Engineer: The target is the copper chaperone PCu(A)C from Parasphingopyxis: MRYALLAGFAAIALSACSQGADEAPADPVENAWVRLPAVDGRPAAAYFTLHGGDAGDTLIAVDSERVASIELHETTMEGGAMRMRPIMSVDIPAGETIAFEPGGRHAMLFGVDPEVTAGTNLTLHFRFDSGRDVSIEAATIDAGDDAPAQESGQDHGAH

The starting design is an 85-residue minibinder: SEEEERRTQEALEEIFQEAQRMFLRFIRESGGSLSEVFREFINSEEYRDKMDEKLRRKIGGSEDEILYYFYLFERRLQRLLDRLR

This is the structural model for those sequences.
Amino acid sequence: MRYALLAGFAAIALSACSQGADEAPADPVENAWVRLPAVDGRPAAAYFTLHGGDAGDTLIAVDSERVASIELHETTMEGGAMRMRPIMSVDIPAGETIAFEPGGRHAMLFGVDPEVTAGTNLTLHFRFDSGRDVSIEAATIDAGDDAPAQESGQDHGAH
Amino acid sequence: SEEEERRTQEALEEIFQEAQRMFLRFIRESGGSLSEVFREFINSEEYRDKMDEKLRRKIGGSEDEILYYFYLFERRLQRLLDRLR
């Protein structure tokens, strides 16, 4: 019906916080996965993709009930060498995407519950400065496994 | 297991003790402020190559894990530097 084009836009804005998410812009976090360490007690690493959406946002924390603590890090070239530094937050400008990838930005996971084994999902909770909280199930792989194929928006490949 | 974790910590400690010995020797042989000497040391090929070899051989792990151990060593050396001031 044509009223959905004009009136629906205004009405969707009012109710988007409660239901528009089903048909709204992409989730703020996607493609989360964790590489488990080869030896229990070593840190794991998590990788994911952040989307700024229409307004932009800032990631300020990641946590999980199965992980004692999580730190955000980035890797940069300093003095001719790769160096890892902790970062307190990640700004994602409106319309932009920030990838956490091996050799770049990542989350270090300390004290992962030993019952988390490759092939099980690990729930990660992302907290944003806007007040948004997002929970994502991250796929877990062994230290020696190939990184998971990265798929944006659940695509089945050749549609 | 707890035993694997203990062996990891022991190996990391042994590697760090060598890093510390290298740093203290570098301080004795260098002029300039301790902050400048520290920056020069952590960027030196001798330090980086030696620690990279030892970490890969004795610990292994992903590239991000190796870089994390470098970060930990830098933090520990910084604390040592602070005690020397």

How does it sit?

Analyst: All structures and binding outcomes here are computed, not measured. The binder's fourth helix lies across the target's strands, meeting target Tyr47, His73, Met84 and their neighbours. Helix 1 touches the target loop from Val39 to Arg42, helix 2 meets target Arg83, and helix 3 reaches target Ala81 and Arg42.

Engineer: The first candidate changes Arg48 to Leu, Ile59 to Gln and Tyr68 to Asp. Where does it stand against the start, our baseline?

Analyst: Arg48 rests on target Ala81, the Ile59 backbone hydrogen-bonds to target Arg42, and Tyr68 nestles among target His73, Met84, Met108 and Phe110. The candidate is predicted to fall far behind, with no reliable binding arrangement. Putting a charge in that largely nonpolar patch is a plausible cause, though the changes aren't separated.

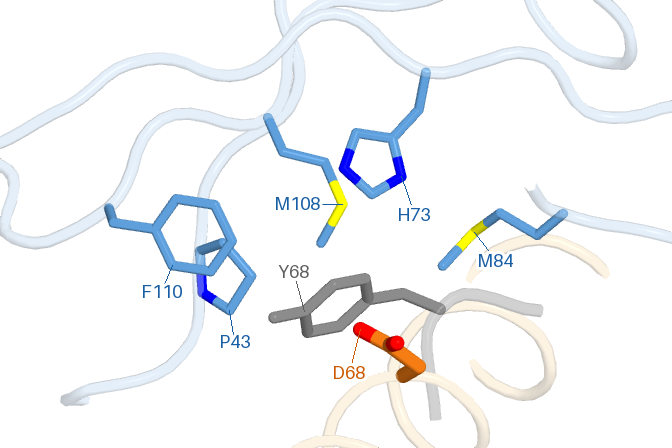
Tyr68 to Asp near target His73, Met84, Met108 and Phe110, with the old side chain gray, the new one orange and target residues blue. The close-ups each come from a single predicted structure, whose polar contacts are dashed; the description keeps to bonds found in a majority of the models.

Engineer: Asp64, in helix 4, hydrogen-bonds to target Tyr47 and the Gly103 backbone, and touches target His106. Does Asp64 to Glu damage the interface?

Analyst: No, predicted binding holds. Glutamate keeps the charge and both hydrogen bonds and adds packing on target Tyr47 and Met84, while binder Glu65 loses its packing against target Arg42. With no net gain, Asp64 stays.

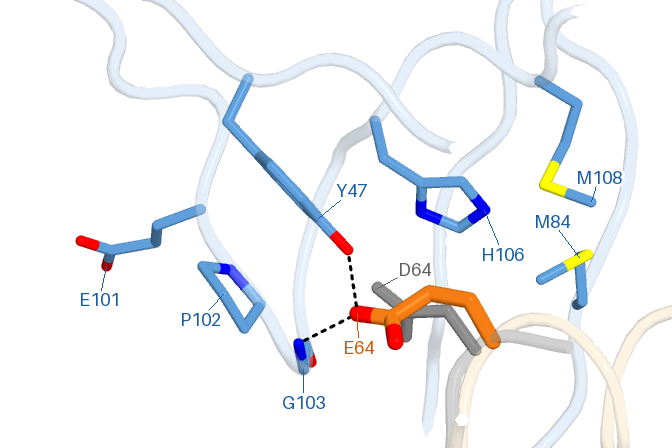
Asp64 to Glu beside target Tyr47, Met84, Gly103 and His106.

Engineer: Would Tyr68 to Ile, at the patch around target Met108 and Phe110, strengthen the grip?

Analyst: No, the modelled grip is far weaker, and the binder's placement becomes uncertain. Being hydrophobic seems insufficient here: a short, branched side chain probably cannot cover the surface the ring does.

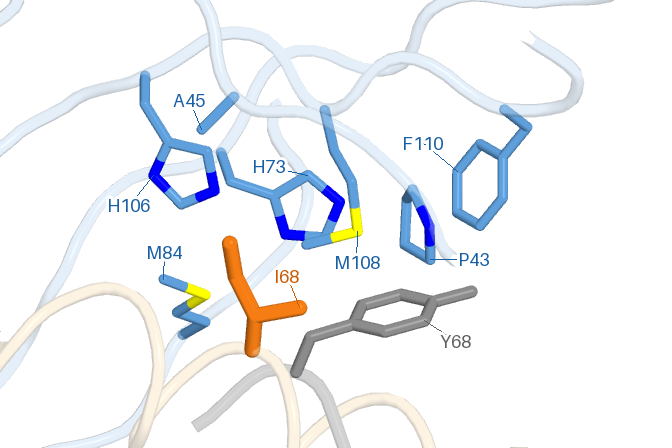
Tyr68 to Ile among target His73, Met84, Met108 and Phe110.

Engineer: What would you expect from Thr8 to Gln, Ile42 to Trp and Tyr69 to Asp?

Analyst: Thr8 hydrogen-bonds to target Arg42, binder Ile42 lies against target Arg83, and Tyr69 only grazes target Arg42 and Pro43. Expect weaker binding. No dependable structure emerges, so crowding by the two larger side chains is only a guess.

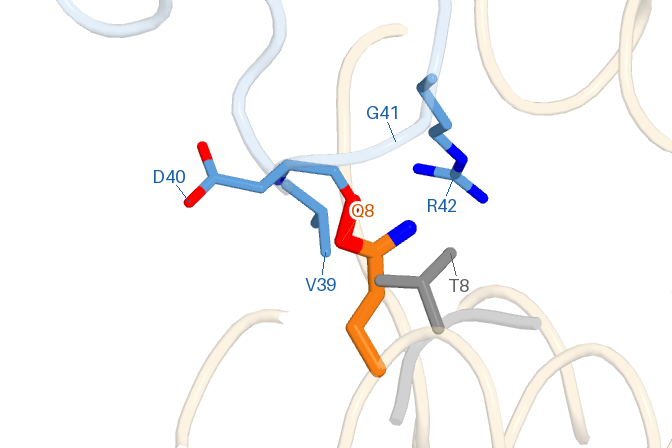
Thr8 to Gln by target Val39, Asp40, Gly41 and Arg42.

Engineer: Can I order Asp64 to Glu, Tyr68 to Phe and Tyr71 to Glu without worrying about binding?

Analyst: Asp64 bonds to target Tyr47, both tyrosines touch target His73, and Tyr71 also meets target Pro86. No, predicted binding drops sharply, leaving no clear docking position. Glu64 is tolerated alone, so suspicion falls on losing the Tyr68 hydroxyl, replacing the Tyr71 ring with a charge, or both.

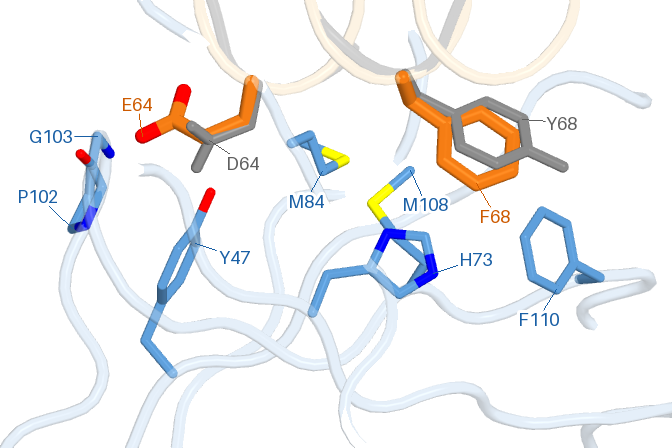
Tyr68 to Phe and Asp64 to Glu, overlaid on the baseline pose near target Tyr47, His73 and Met84.

Engineer: Do Asp64 to Asn, Glu65 to Asp and Glu74 to Thr cost us anything?

Analyst: Asp64 bonds to target Tyr47 and Gly103, Glu65 leans on target Arg42 and Pro43, and Glu74 forms a salt bridge with target Arg83. Yes, the computed loss is large, and the complex is poorly defined. Helix 4 loses two negative charges and has a third drawn in, which may disrupt several polar contacts together.

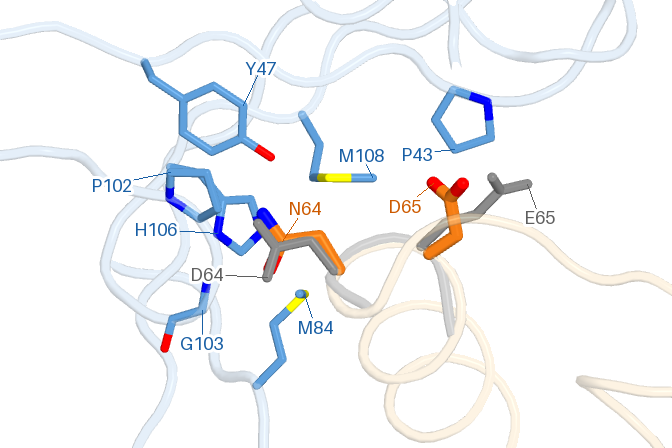
Asp64 to Asn and Glu65 to Asp, overlaid on the baseline pose near target Pro43, Tyr47 and His106.

Engineer: Where does Glu65 to Tyr stand, replacing that contact with target Arg42 and Pro43?

Analyst: Far behind the baseline in predicted binding, without a trustworthy pose. A bulky neutral ring probably suits this arginine-bearing loop less than a flexible acid does.

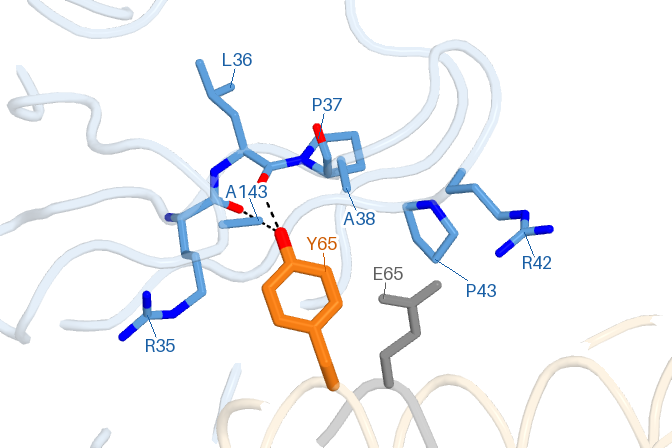
Glu65 to Tyr near target Arg35, Arg42 and Pro43.

Engineer: Do Glu4 to Ala, Thr8 to Asp and Tyr68 to Trp harm the interface?

Analyst: Glu4 touches target Val39, Thr8 bonds to target Arg42, and Tyr68 covers the patch around target Met108. Yes, binding is expected to suffer, and the new contacts are uncertain. Tryptophan may be the wrong shape, but the helix 1 changes could also be responsible.

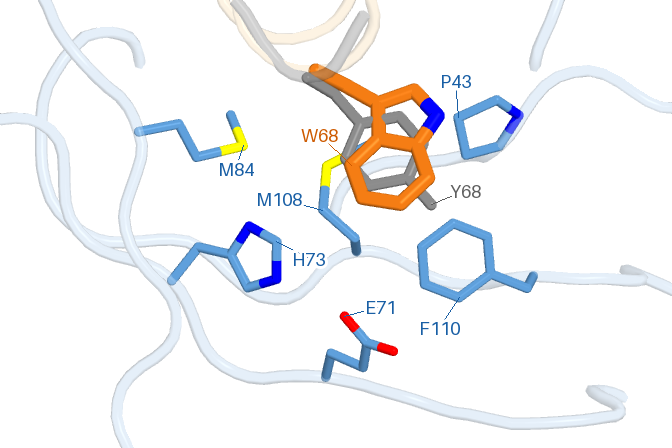
Tyr68 to Trp among target His73, Met84, Met108 and Phe110.

Engineer: Would Glu5 to Gln, Glu63 to Gln and Leu67 to Glu tighten the grip?

Analyst: Glu5 touches target Gly41, Glu63 has no lasting contact, and Leu67 sits on target Thr75, Met82 and Met84. Yes, predicted binding strengthens, and this becomes the baseline. Gln5 hydrogen-bonds to the backbone of target Asp40, Gln63 meets target Met82, and Glu67 retains both methionine contacts. The binder's Gly60 backbone gains a bond to target Arg42, while binder Thr8 and Ile42 each lose a hydrogen bond. Removing a negative charge near target Asp40 may help, but no single change can take the credit.

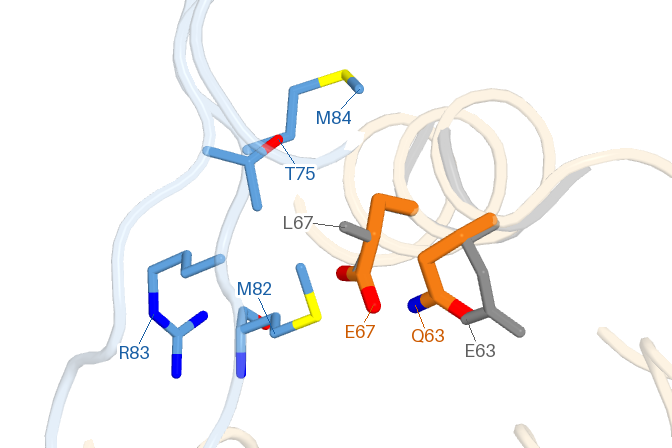
Leu67 to Glu and Glu63 to Gln by target Thr75, Met82 and Met84.

Engineer: Asp64 still bonds to target Tyr47 and Gly103. Is Asp64 to Asn safe to order?

Analyst: No, modelled binding falls steeply, and no convincing complex forms. Asparagine is nearly the same size, and glutamate is tolerated in the starting design, so those hydrogen bonds probably need a carboxylate.

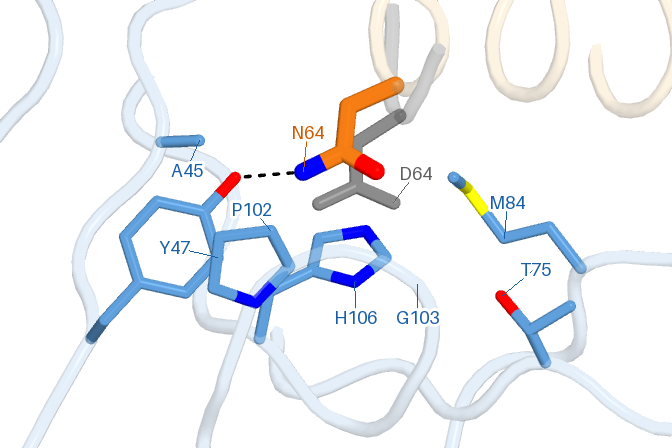
Asp64 to Asn beside target Tyr47, Gly103 and His106.

Engineer: Is there a cost to Asn43 to Asp, Arg48 to Trp and Tyr68 to Ala?

Analyst: Binder Asn43 hydrogen-bonds to target Arg83, Arg48 now bonds to the backbone of target Met82, and Tyr68 touches its usual patch plus target Pro43. Yes, the predicted cost is heavy, with the binding mode unresolved. Stripping away the ring probably leaves a gap, though the other changes may contribute.

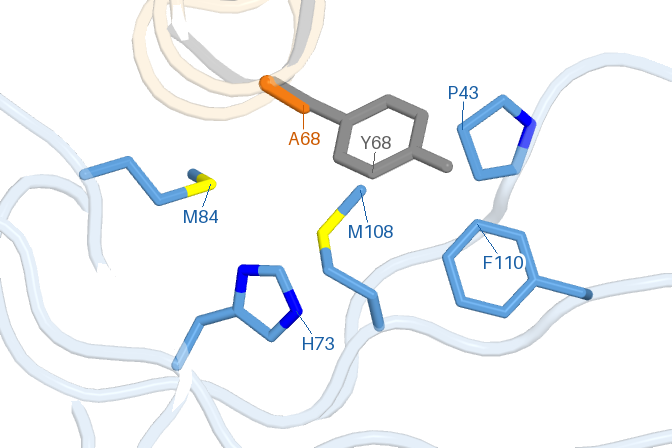
Tyr68 to Ala, overlaid on the baseline pose near target Pro43, His73, Met108 and Phe110.

Engineer: Binder Arg39, in helix 2, makes no consistent target contact. Where does Arg39 to Glu stand?

Analyst: Ahead in predicted binding, so it joins the baseline. Glu39 forms a salt bridge with target Arg83. Reversing the charge likely turns an unfavorable neighbour of that arginine into a partner.

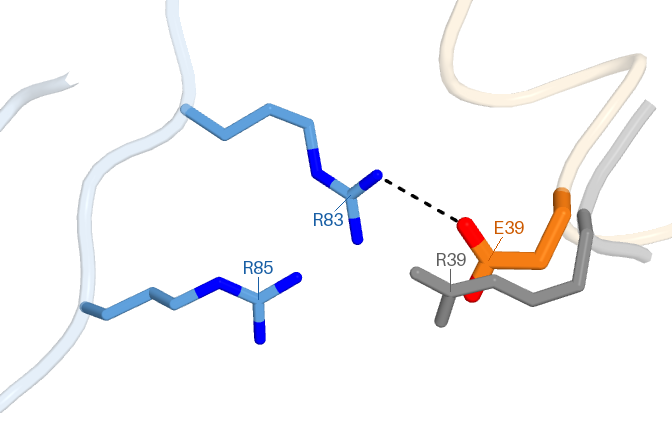
Arg39 to Glu near target Arg83 and Arg85.

Engineer: Glu74 also pairs with target Arg83. Does Glu74 to Asp damage the interface?

Analyst: Yes, computed binding suffers. Asp74 holds no stable contact, and binder Gln5 loses its packing against target Asp40. The charge is unchanged, so the side chain is probably one carbon too short to reach.

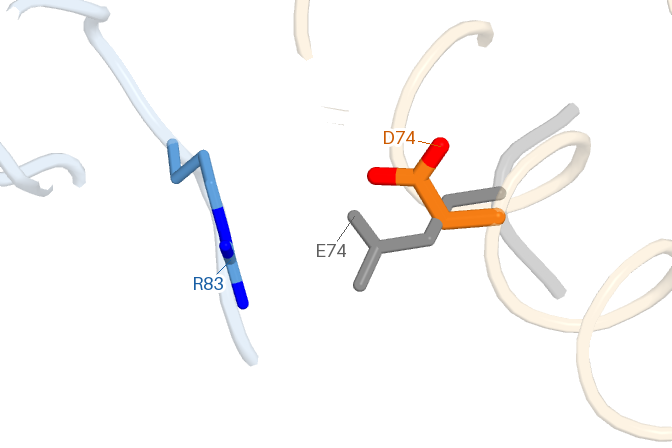
Glu74 to Asp with target Arg83.

Engineer: Would Glu65 to Asp, Tyr69 to Asn and Glu74 to Phe strengthen the hold?

Analyst: Glu65 now forms a salt bridge with target Arg42, Tyr69 brushes the same loop, and Glu74 pairs with target Arg83. No, the predicted hold is much weaker, and the binder has no settled position. Shortening one acid and removing another may undo the pairing with both arginines.

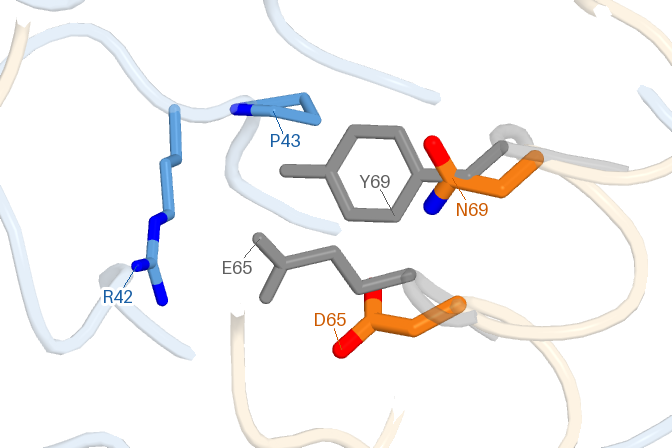
Glu65 to Asp and Tyr69 to Asn, overlaid on the baseline pose by target Arg42 and Pro43.

Engineer: In this baseline, Glu67 touches only target Met84. What would you expect from Glu67 to Leu?

Analyst: Expect stronger binding, making this the new baseline. The restored leucine covers target Thr75, Met82 and Met84, although binder Glu65 loses packing against target Arg42. A nonpolar side chain likely suits the methionines better, which suggests the earlier triple change gains despite its Glu67.

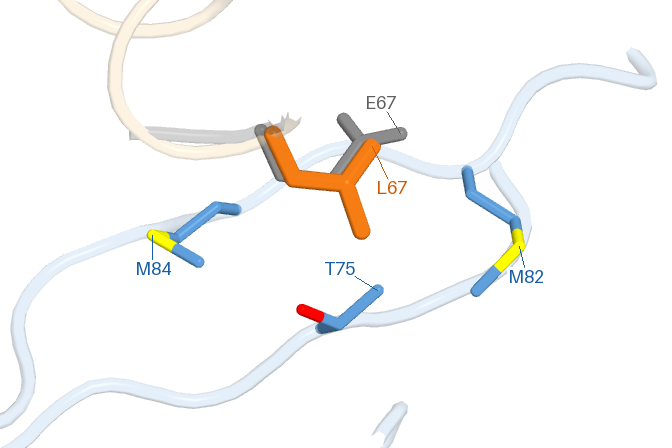
Glu67 to Leu against target Thr75, Met82 and Met84.

Engineer: Can I order Gln5 to Glu, Thr8 to Glu and Asp64 to Glu without losing binding?

Analyst: Gln5 bonds to the backbone of target Asp40, Thr8 rests on target Arg42, and Asp64 engages target Tyr47, Pro102, Gly103 and His106. No, a large drop is predicted. Glu8 gains a salt bridge with target Arg42, but Glu5 hardly reaches the loop, and Glu64 loses target Gly103 and His106. Extra negative charge near target Asp40 may hurt, and Glu64 may fit less well here than it does alone.

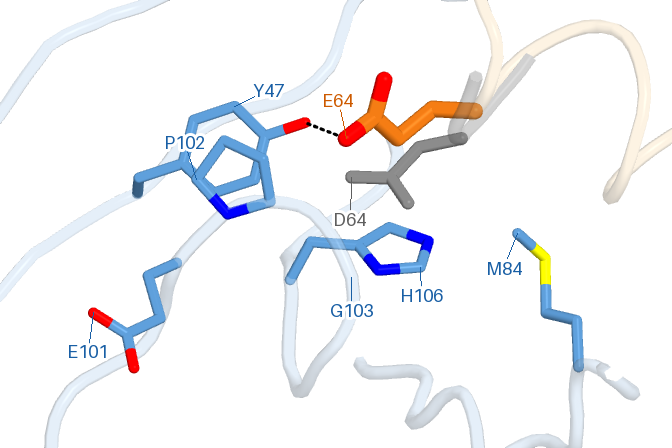
Asp64 to Glu near target Tyr47, Pro102, Gly103 and His106.

Engineer: Glu45, in helix 3, has no regular contact with the target. Does Glu45 to Pro cost anything?

Analyst: No cost is predicted, nor any gain, so Glu45 stays. Proline makes no persistent contact either. It often disrupts helices, but this position apparently accommodates it.

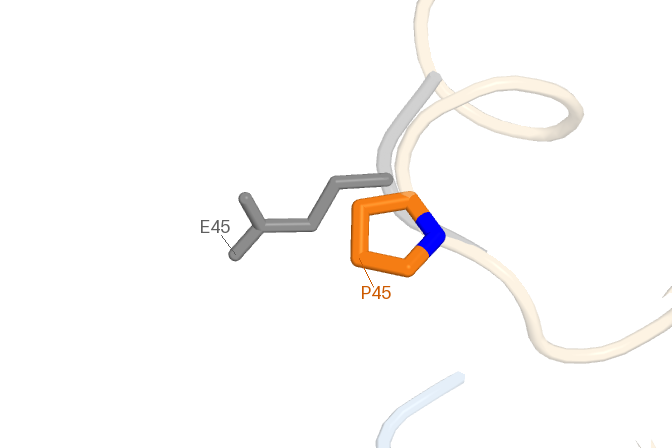
Glu45 to Pro, with no target residue near enough to draw.

Engineer: Where does a candidate with Glu39 to Thr, Tyr68 to Glu and Glu74 to Pro stand?

Analyst: Glu39 pairs with target Arg83, Glu74 with target Arg83 and Arg85, and Tyr68 fills the patch around target Met108. It is predicted far behind the baseline, with no credible docking. Lost salt bridges, a charge replacing the ring and a proline within helix 4 could each contribute.

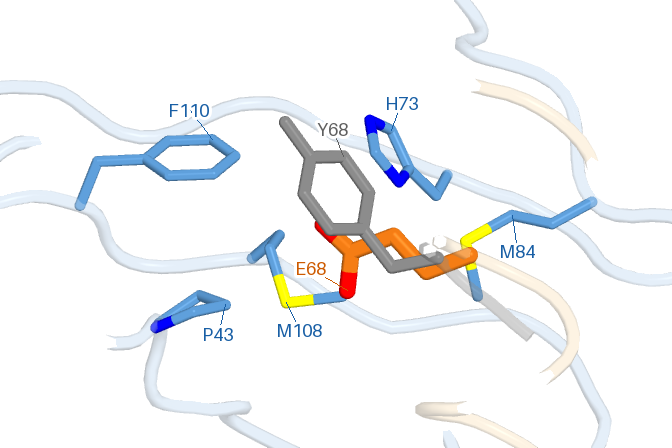
Tyr68 to Glu, overlaid on the baseline pose among target His73, Met84, Met108 and Phe110.

Engineer: Which design comes out best overall?

Analyst: The one carrying Glu5 to Gln, Arg39 to Glu and Glu63 to Gln, with Leu67 restored: SEEEQRRTQEALEEIFQEAQRMFLRFIRESGGSLSEVFEEFINSEEYRDKMDEKLRRKIGGSQDEILYYFYLFERRLQRLLDRLR

Its predicted binding is far better than the start's, and its interface is modelled with confidence.

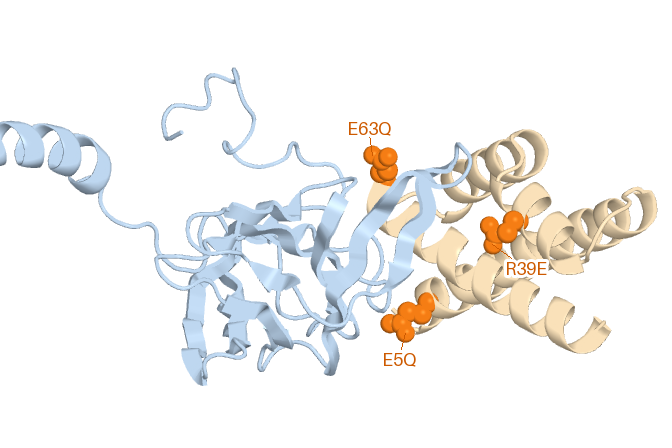
The final complex, with the target pale blue, the binder pale orange and side chains that differ from the start as orange spheres.

Engineer: What does this target want from a binder?

Analyst: The predictions favor a nonpolar centre on helix 4: Leu67 on target Met82 and Met84, Tyr68 among target His73, Met108 and Phe110, and Tyr71 against target Pro86, although Tyr71 is never changed alone. Beside them, they favor a carboxylate at binder position 64 for target Tyr47 and the Gly103 backbone.

Around that centre, they favor acids long enough to reach the arginines: Glu39 and Glu74 for target Arg83, and Glu65 for target Arg42. Neutral Gln5 by target Asp40 also looks useful, though it and Gln63 are only assessed alongside other changes.

They argue against giving up Tyr68, neutralizing Asp64, shortening Glu74, or putting a ring at binder position 65 or an acid at 67. Added negative charge looks most useful where it reaches a target arginine without crowding a target acid.